# Designing a nanobody against ribosomal protein L11 methyltransferase

The target is ribosomal protein L11 methyltransferase from a termite gut metagenome, possibly just one domain of it.

Target sequence: MNYLEFTFHTIPSTEIIHDVLSAVLGEVGFDSFMEHECGIKGYIPKEAFNKEAMEEALRDFPLDDVRISYIWQEAEDKDWNEEWEKNRQ

Starting nanobody, numbered sequentially along its chain: QVQLVESGGGLVQAGGSLRLSCAASGSISTPYAMGWYRQAPGKQREVVATSLSSGLTFYADSVKGRFTISRDNDKNTVDLQMNNLKPEDTADYYCRAGVRIGPGIRRSYWGQGTQVTVSS

Structure prediction before any mutation:
């Protein structure tokens, strides 16, 4: 297993907030994201993960009045393009 | 595939200026985010500036007032104007782009980097 999967929940939940969150997480090593009900899932290689860097980036989130929470787990080793294709149906 | 190519790095004296440019190529829509990172030898990589397609921009505190990010959404380019450069700005500078690649799917891409050296 090479990846961690984070499920981020945002309040409020808007496309602009998800874009900003994806940009912020990308800056600390997350490489891909999927829309999720009221948030996004984010994916980061285990070897790139730095919890302090992520938490600092979330504390310094550049939009006001946005609450962000998350849970995480080890991700399956999948081709995410194939998973995206299945989920389009 | 999306490719990012940085240019504009080099050697400059303290107090001088450089302009970095990054072009995103490939079959992509307008990136939702483009930005600049830097990494100095022996240090962790840090964000320098980010520009969202919405027009929002963000800067690291250490560069506010000296650096200006700008982007051209028609050409998918992002530039970083760096003024009043200091030796502590010496680093490898990396372009990053966030791209929507499908419904509800975003992916992050990185350039190969361009070296900036600021001599005292």
């Amino acid at each position: 297993m090479n990846y961690l999967e984070f499920t981020f929940h945002t309040i409020p939940s808007t496309e602009i907030i998800h874009d900003v969150l994806s940009a912020v997480l990308g800056e600390v090593g997350f490489d891909s994201f999927m829309e999720h009900e009221c948030g996004i899932k984010g994916y980061i290689p285990k070897e790139a993960f730095n919890k302090e860097a992520m938490e600092e980036a979330l504390r310094d989130f550049p939009l006001d009045d946005v609450r962000i929470s998350y849970i995480w787990q080890e991700a399956e080793d999948k081709d995410w393009n194939e998973e995206w294709e299945k989920n389009r149906q | 595939q999306v490719q990012l190519v940085e240019s504009g790095g080099g050697l400059v004296q303290a107090g001088g200026s450089l302009r970095l440019s990054c072009a995103a190529s490939g079959s992509i829509s307008t990136p939702y985010a483009m930005g600049w990172y830097r990494q100095a030898p022996g240090k962790q990589r840090e964000v320098v500036a980010t520009s969202l397609s919405s027009g929002l921009t963000f800067y690291a505190d250490s560069v506010k007032g000296r650096f200006t990010i700008s982007r051209d959404n028609d050409k998918n380019t992002v530039d970083l104007q760096m003024n009043n450069l200091k030796p502590e700005d010496t680093a490898d500078y990396y372009c990053r782009a966030g791209v929507r690649i499908g419904p509800g799917i975003r992916r992050s891409y990185w350039g190969q980097g361009t070296q900036v050296t600021v001599s005292s």

All structures and outcomes here are computed, so every statement about binding is a prediction from a modeled interface, not a measurement.

## 1. Positions 29, 105 and 108

What does Ser29→Pro + Ile105→Phe + Ser108→Asn do to the starting nanobody? It is expected to hurt binding, so the starting design remains the template, the best design so far on which each variant is built.

Position 29, in CDR1, makes no lasting contact either way. In CDR3, Ile105 only grazes the target's Phe33, whereas Phe105 rests against its Met34. Ser108 lies against the target's Asp31 and forms a backbone-to-backbone hydrogen bond with it, but Asn108 merely brushes that area. The binder's Arg96 also loses its hydrogen bond to the backbone of target Ala23. These losses may outweigh the new packing, though no single substitution can be blamed.

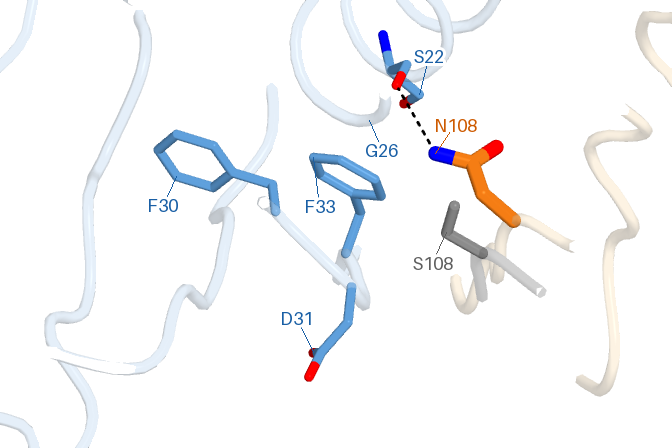
Ser108→Asn near the target's Ser22, Gly26, Phe30, Asp31 and Phe33, with the old side chain gray, the new one orange and target residues blue. The close-ups each come from a single predicted structure, whose polar contacts are dashed; the text follows the consensus of the predictions, so the two can differ.

## 2. Positions 32 and 103

How does Tyr32→His + Pro103→Thr fare? This variant is expected to hurt a great deal.

In the template, Tyr32 of CDR1 lies against Asp19, Ser22 and Ala23 on a target helix, while Pro103 of CDR3 has no stable partner. The variant cannot be placed reliably on the target, so its contacts are unknown. Histidine's smaller, more polar ring may cover the helix less well, and removing proline may loosen the loop.

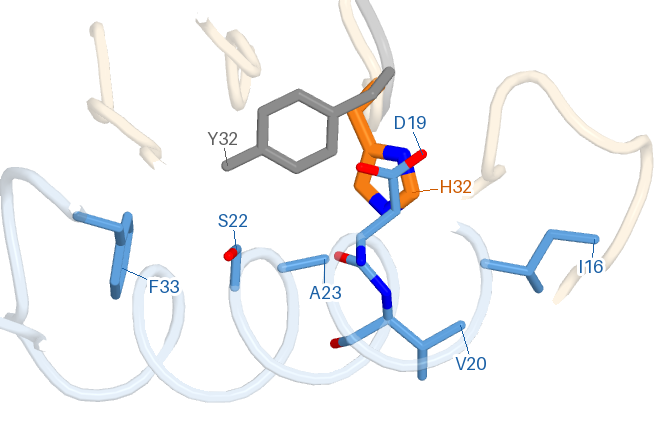
Tyr32→His, with the variant laid onto the template's pose, beside the target's Asp19, Ser22 and Ala23.

## 3. Positions 58 and 104

What follows from Phe58→Asn + Gly104→Pro? The pair is expected to hurt.

Phe58 in CDR2 sits against the target's Pro62, a nonpolar contact that the small, polar asparagine does not keep. Pro104 in CDR3 retains glycine's backbone hydrogen bond with target Glu35. Elsewhere, the binder's Arg100 gains packing against Glu15, while its Ser108 loses packing against Asp31. Either the missing ring or a stiffer loop could account for the decline.

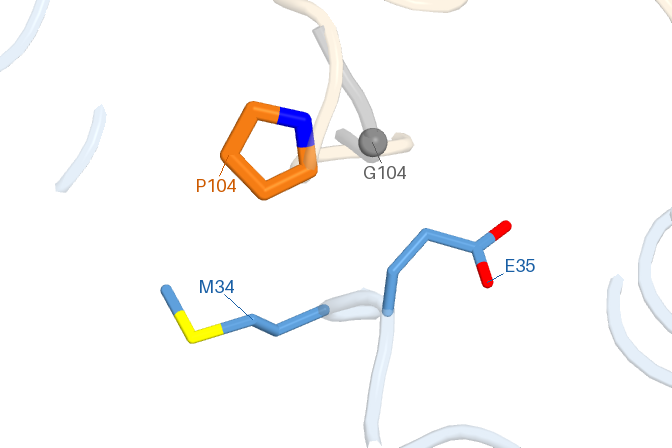
Gly104→Pro next to the target's Met34 and Glu35.

## 4. Positions 100 and 105

What happens with Arg100→Thr + Ile105→Val, both in CDR3? Together they are expected to hurt.

The template's Arg100 forms salt bridges with the target's Glu15 and Asp19, and a short, uncharged threonine cannot do the same. Valine trims a side chain that only skims target Phe33. No dependable pose emerges, so the lost charge pairing is a likely explanation, not an observed one.

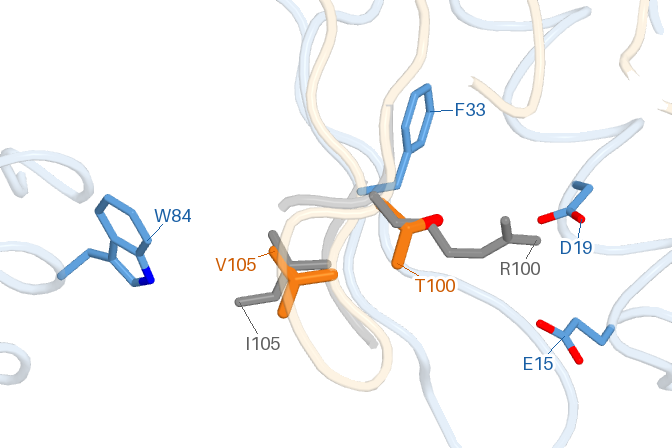
Arg100→Thr + Ile105→Val with the target's Glu15, Asp19, Phe33 and Trp84.

## 5. Positions 32 and 108

Where does Tyr32→Asn + Ser108→Val lead? It is expected to hurt badly.

Asparagine removes the broad ring that covers the target's Asp19, Ser22 and Ala23. Valine puts a branched, nonpolar group where serine fits against target Asp31. The variant's position on the target is uncertain, and either substitution could contribute.

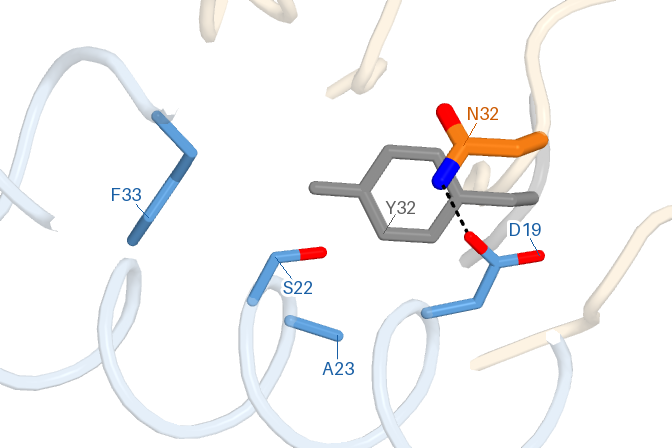
Tyr32→Asn beside the target's Asp19, Ser22, Ala23 and Phe33.

## 6. Positions 32, 105 and 106

What is the effect of Tyr32→Asp + Ile105→Tyr + Arg106→His? The combination is expected to hurt severely.

Arg106 in CDR3 is heavily engaged in the template. It forms salt bridges with the target's Asp19 and Glu35, lies along His18, Asp19 and Phe33, and bonds to Phe33 through the backbone. Histidine is shorter and mostly neutral. Asp32 would bring a negative charge close to target Asp19, and Tyr105 adds bulk at a marginal contact. Without a trustworthy pose, these remain possible causes.

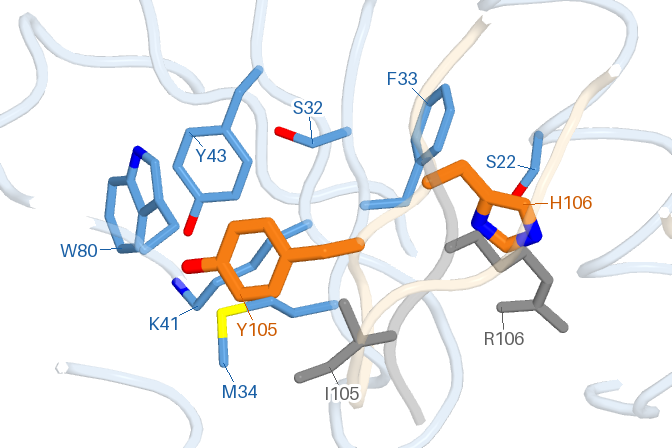
Arg106→His + Ile105→Tyr, with the variant laid onto the template's pose, near the target's Ser22, Phe33, Met34 and Trp80.

## 7. Positions 32, 50 and 56

How does the binder respond to Tyr32→Leu + Thr50→Ile + Leu56→Ser? These substitutions are expected to hurt substantially.

Leucine is nonpolar but lacks tyrosine's flat face. In CDR2, isoleucine has no hydroxyl to continue Thr50's hydrogen bond with target Glu27, and serine shortens a leucine that just reaches target Leu63. Again the binder has no well-defined placement. The recurring loss of Tyr32 is suggestive, although other substitutions accompany it each time.

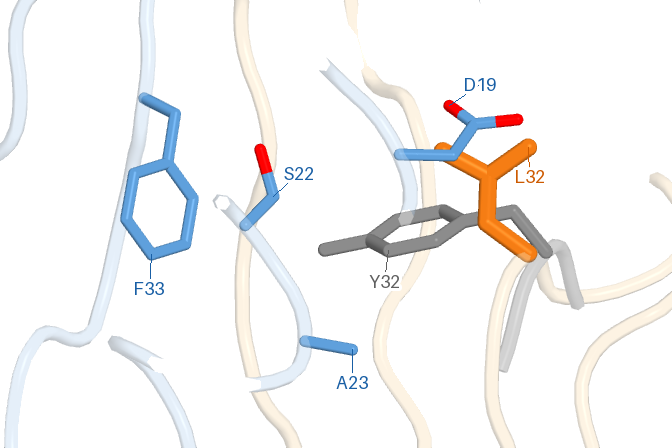
Tyr32→Leu, with the variant laid onto the template's pose, against the target's Asp19, Ser22, Ala23 and Phe33.

## 8. Position 100

What does Arg100→Thr do by itself? Alone, it is expected to hurt.

As in variant 4, the pose becomes unreliable, which shows that Ile105→Val is not needed for the decline. The reasonable inference is that arginine's long, positive side chain helps hold this template against the target's acidic Glu15 and Asp19.

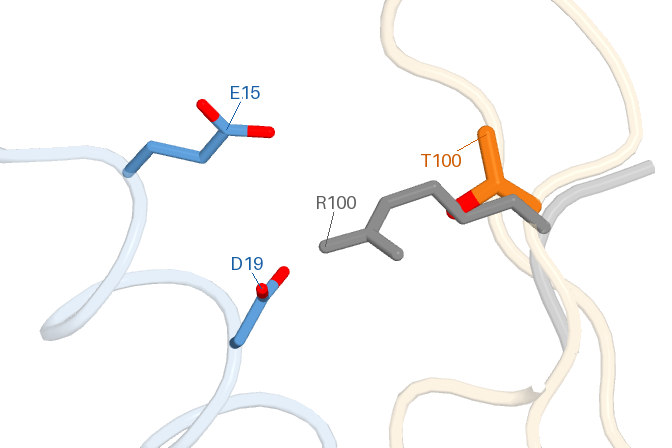
Arg100→Thr facing the target's Glu15 and Asp19.

## 9. Position 52

What comes of Leu52→Ile in CDR2? The substitution is expected to help, and this variant becomes the template.

Both side chains rest on the target's Val20, so the nonpolar pairing is preserved. What is new is that the binder's nearby Ser54 settles against target Ile16. Isoleucine branches closer to the backbone than leucine, which may seat CDR2 more snugly along the helix.

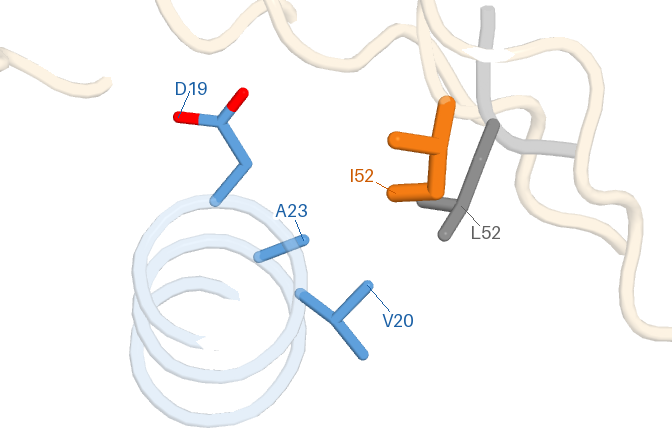
Leu52→Ile with the target's Asp19, Val20 and Ala23.

## 10. Positions 101 and 108

How does Ile101→Leu + Ser108→Pro compare with the new template? It is expected to hurt.

Ile101 in CDR3 has only glancing contact with the target's Asn81 and Trp84, whereas leucine lies firmly against Trp84 and Arg88. Pro108 stays against target Asp31 but loses the backbone hydrogen bond, consistent with proline having no amide hydrogen to donate. That bond may be worth more than the added packing.

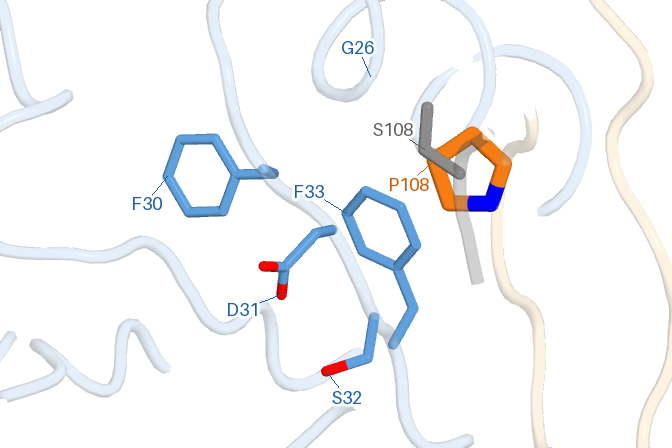
Ser108→Pro beside the target's Gly26, Phe30, Asp31, Ser32 and Phe33.

## 11. Positions 32 and 104

What results from Tyr32→Phe + Gly104→Gln? This pairing is expected to hurt.

Phe32 covers the target's Asp19 and Ser22 just as tyrosine does in the current template, and Gln104 keeps the backbone bond to target Glu35. The contacts therefore do not explain the decline. Still, the pose survives here, unlike in the earlier variants at position 32, suggesting that a six-membered aromatic ring suits this spot.

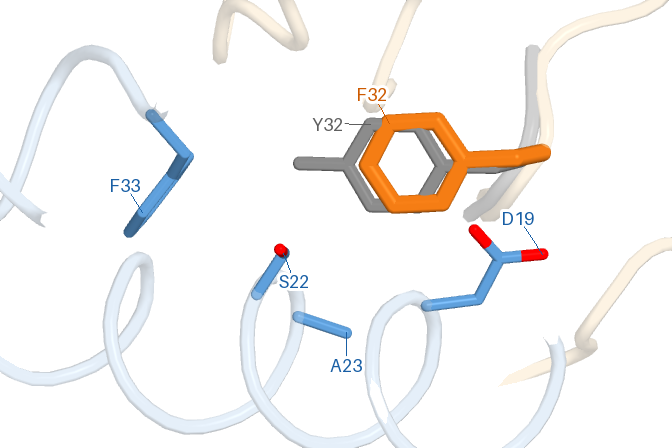
Tyr32→Phe against the target's Asp19, Ser22, Ala23 and Phe33.

## 12. Position 104

And what about Gly104→Phe? On its own, this substitution is expected to hurt.

The backbone bond with target Glu35 persists, and the new ring leans on that residue. The binder's Ile101 also gains contact with target Arg88, and its Arg107 with Ser32 and Trp84. Added contact evidently does not guarantee a better prediction. Since variants with proline and glutamine here also fall short, the loop may need glycine's backbone freedom.

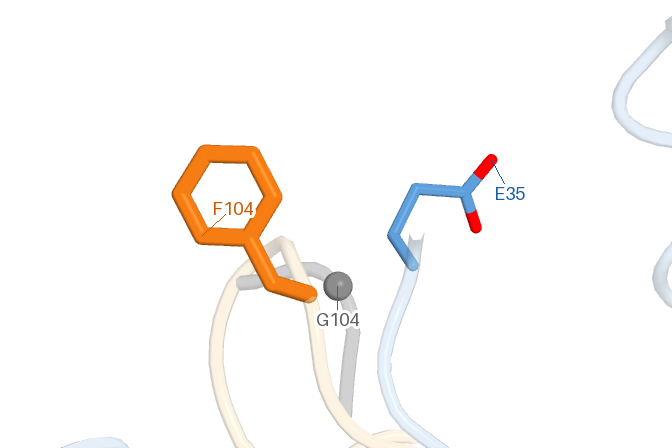
Gly104→Phe next to the target's Glu35.

## 13. Positions 50, 101 and 106

What does Thr50→Glu + Ile101→Ala + Arg106→Ser bring? It is expected to hurt heavily.

Glu50 touches the target's Ala23 but gives up the hydrogen bond to Glu27, and it adds negative charge near an acidic surface. Ala101 loses isoleucine's faint contacts. Ser106 keeps the backbone bond with target Phe33, yet arginine's packing and its salt bridges to Asp19 and Glu35 vanish. Emptying that site probably matters, though its share cannot be separated.

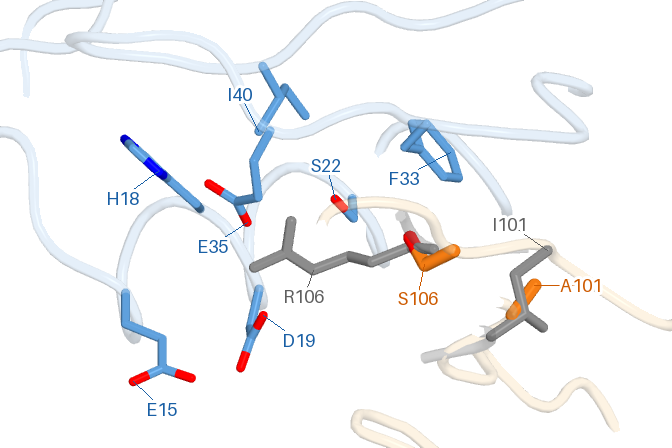
Arg106→Ser + Ile101→Ala among the target's His18, Asp19, Phe33 and Glu35.

## 14. Positions 32, 107 and 108

How does Tyr32→Thr + Arg107→Leu + Ser108→Arg turn out? The variant is expected to hurt greatly.

Threonine removes the ring over the target's Asp19 and Ser22. Leucine replaces a CDR3 arginine that loosely borders target Asp31, Ser32 and Asn81, and Arg108 puts a long side chain where a small one fits against Asp31. No convincing pose results, so any benefit from moving the positive charge cannot be assessed.

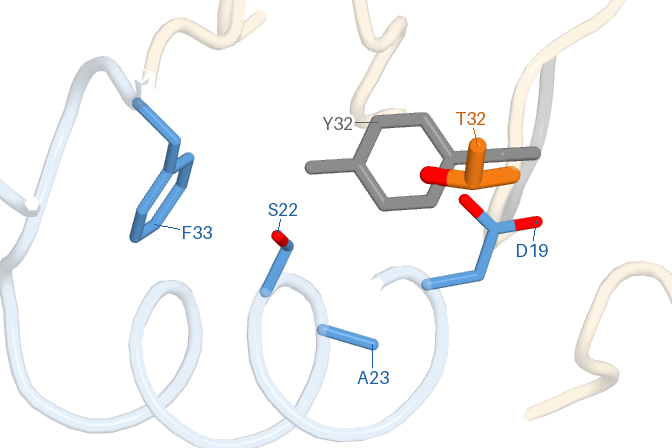
Tyr32→Thr, with the variant laid onto the template's pose, near the target's Asp19, Ser22, Ala23 and Phe33.

## 15. Positions 33 and 101

What changes with Ala33→Ser + Ile101→Val? The two are expected to help, and both are carried into the next template.

Ser33 in CDR1 grazes the target's Ala23 much as alanine does, and Val101 drops the slight contacts with target Asn81 and Trp84. Meanwhile the binder's Arg107 comes to rest on target Ser32. A small adjustment of CDR3 is possible, but the contacts explain little and do not show which substitution is responsible.

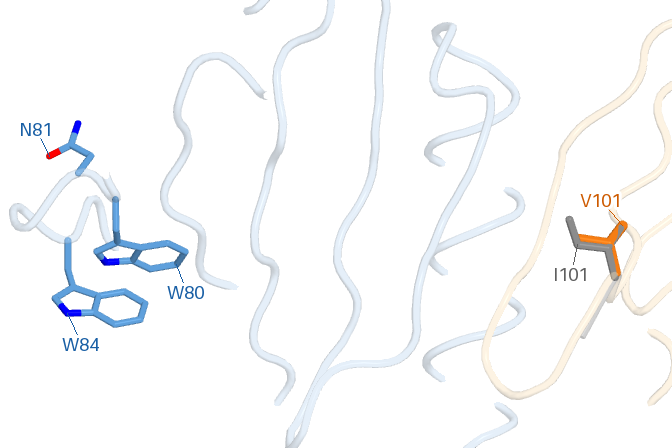
Ile101→Val near the target's Trp80, Asn81 and Trp84.

## 16. Positions 56, 106 and 108

What is the outcome of Leu56→Arg + Arg106→Trp + Ser108→Asn? This set is expected to help, and all three substitutions are kept.

The binder adopts a different pose. Leu56 only skirts the target's Ile16, Val20 and Leu63, whereas Arg56 forms a salt bridge with Glu15. Trp106 gives up arginine's salt bridges to Asp19 and Glu35 but keeps the backbone bond with Phe33. It hydrogen-bonds to target Ser22 and spreads across Ser22, Phe33, Met34, Glu35 and Ile40, a partly nonpolar patch that suits a broad ring. Asn108 exchanges serine's hold on Asp31 for a hydrogen bond to the backbone of Ser22.

The same asparagine appears in the unfavorable variant 1, so its value may depend on its neighbors and the pose. The credit belongs to the three together.

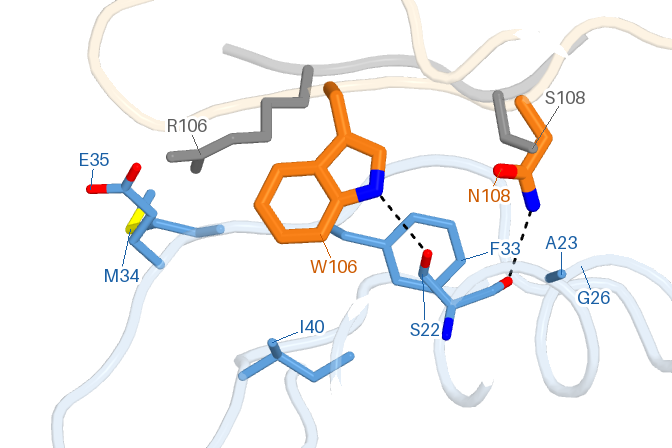
Arg106→Trp + Ser108→Asn, with the old binder laid onto the new pose, beside the target's Ser22, Phe33, Met34, Glu35 and Ile40.

## The final design

Variant 16 is the best overall, with a confidently modeled interface and much better predicted binding than the start. It carries Ala33→Ser + Leu52→Ile + Leu56→Arg + Ile101→Val + Arg106→Trp + Ser108→Asn.

Final sequence: QVQLVESGGGLVQAGGSLRLSCAASGSISTPYSMGWYRQAPGKQREVVATSISSGRTFYADSVKGRFTISRDNDKNTVDLQMNNLKPEDTADYYCRAGVRVGPGIWRNYWGQGTQVTVSS

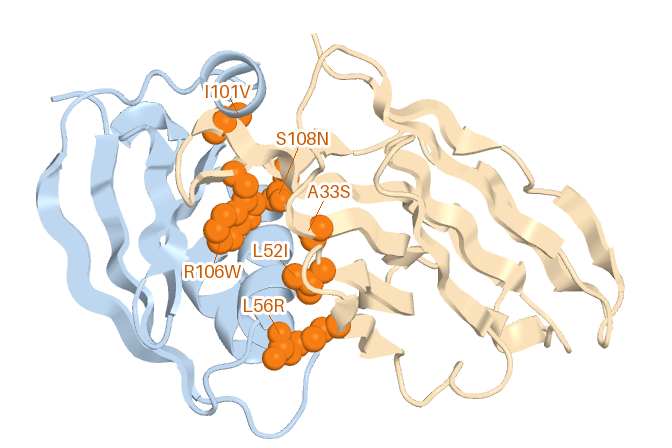
The final complex, with the target pale blue, the binder pale orange and side chains that differ from the start as orange spheres.

## What this target wants from a binder

The predictions favor positive charges and hydroxyl groups along the target's acidic helix. In the final pose, the binder's Arg56 and Ser54 meet Glu15, its Arg96, Ser33 and Thr50 meet Asp19, and its framework Arg45 pairs with Glu27. Nonpolar and aromatic side chains complete this face, with Ile52 and Phe58 against target Ile16, Tyr32 against Asp19 and Tyr37 against Ala23.

Along the target's strand, they favor CDR3 backbone bonds from Gly104 to Glu35 and from position 106 to Phe33. Position 106 appears to need a large side chain, arginine in the earlier pose or tryptophan in the final one. Around it, the binder's Pro103 covers target Trp84, Ile105 covers Met34 and Trp80, and Asn108 bonds to Ser22.

The predictions disfavor adding a side chain at binder position 104. Less certainly, because other substitutions come with them, they disfavor replacing Tyr32, shrinking residue 106, putting proline at 108 and adding acidic residues near the helix. Removing Arg100 is unfavorable in the earlier pose, although it is not among the final pose's main contacts, so each preference is best read together with the pose in which it arises.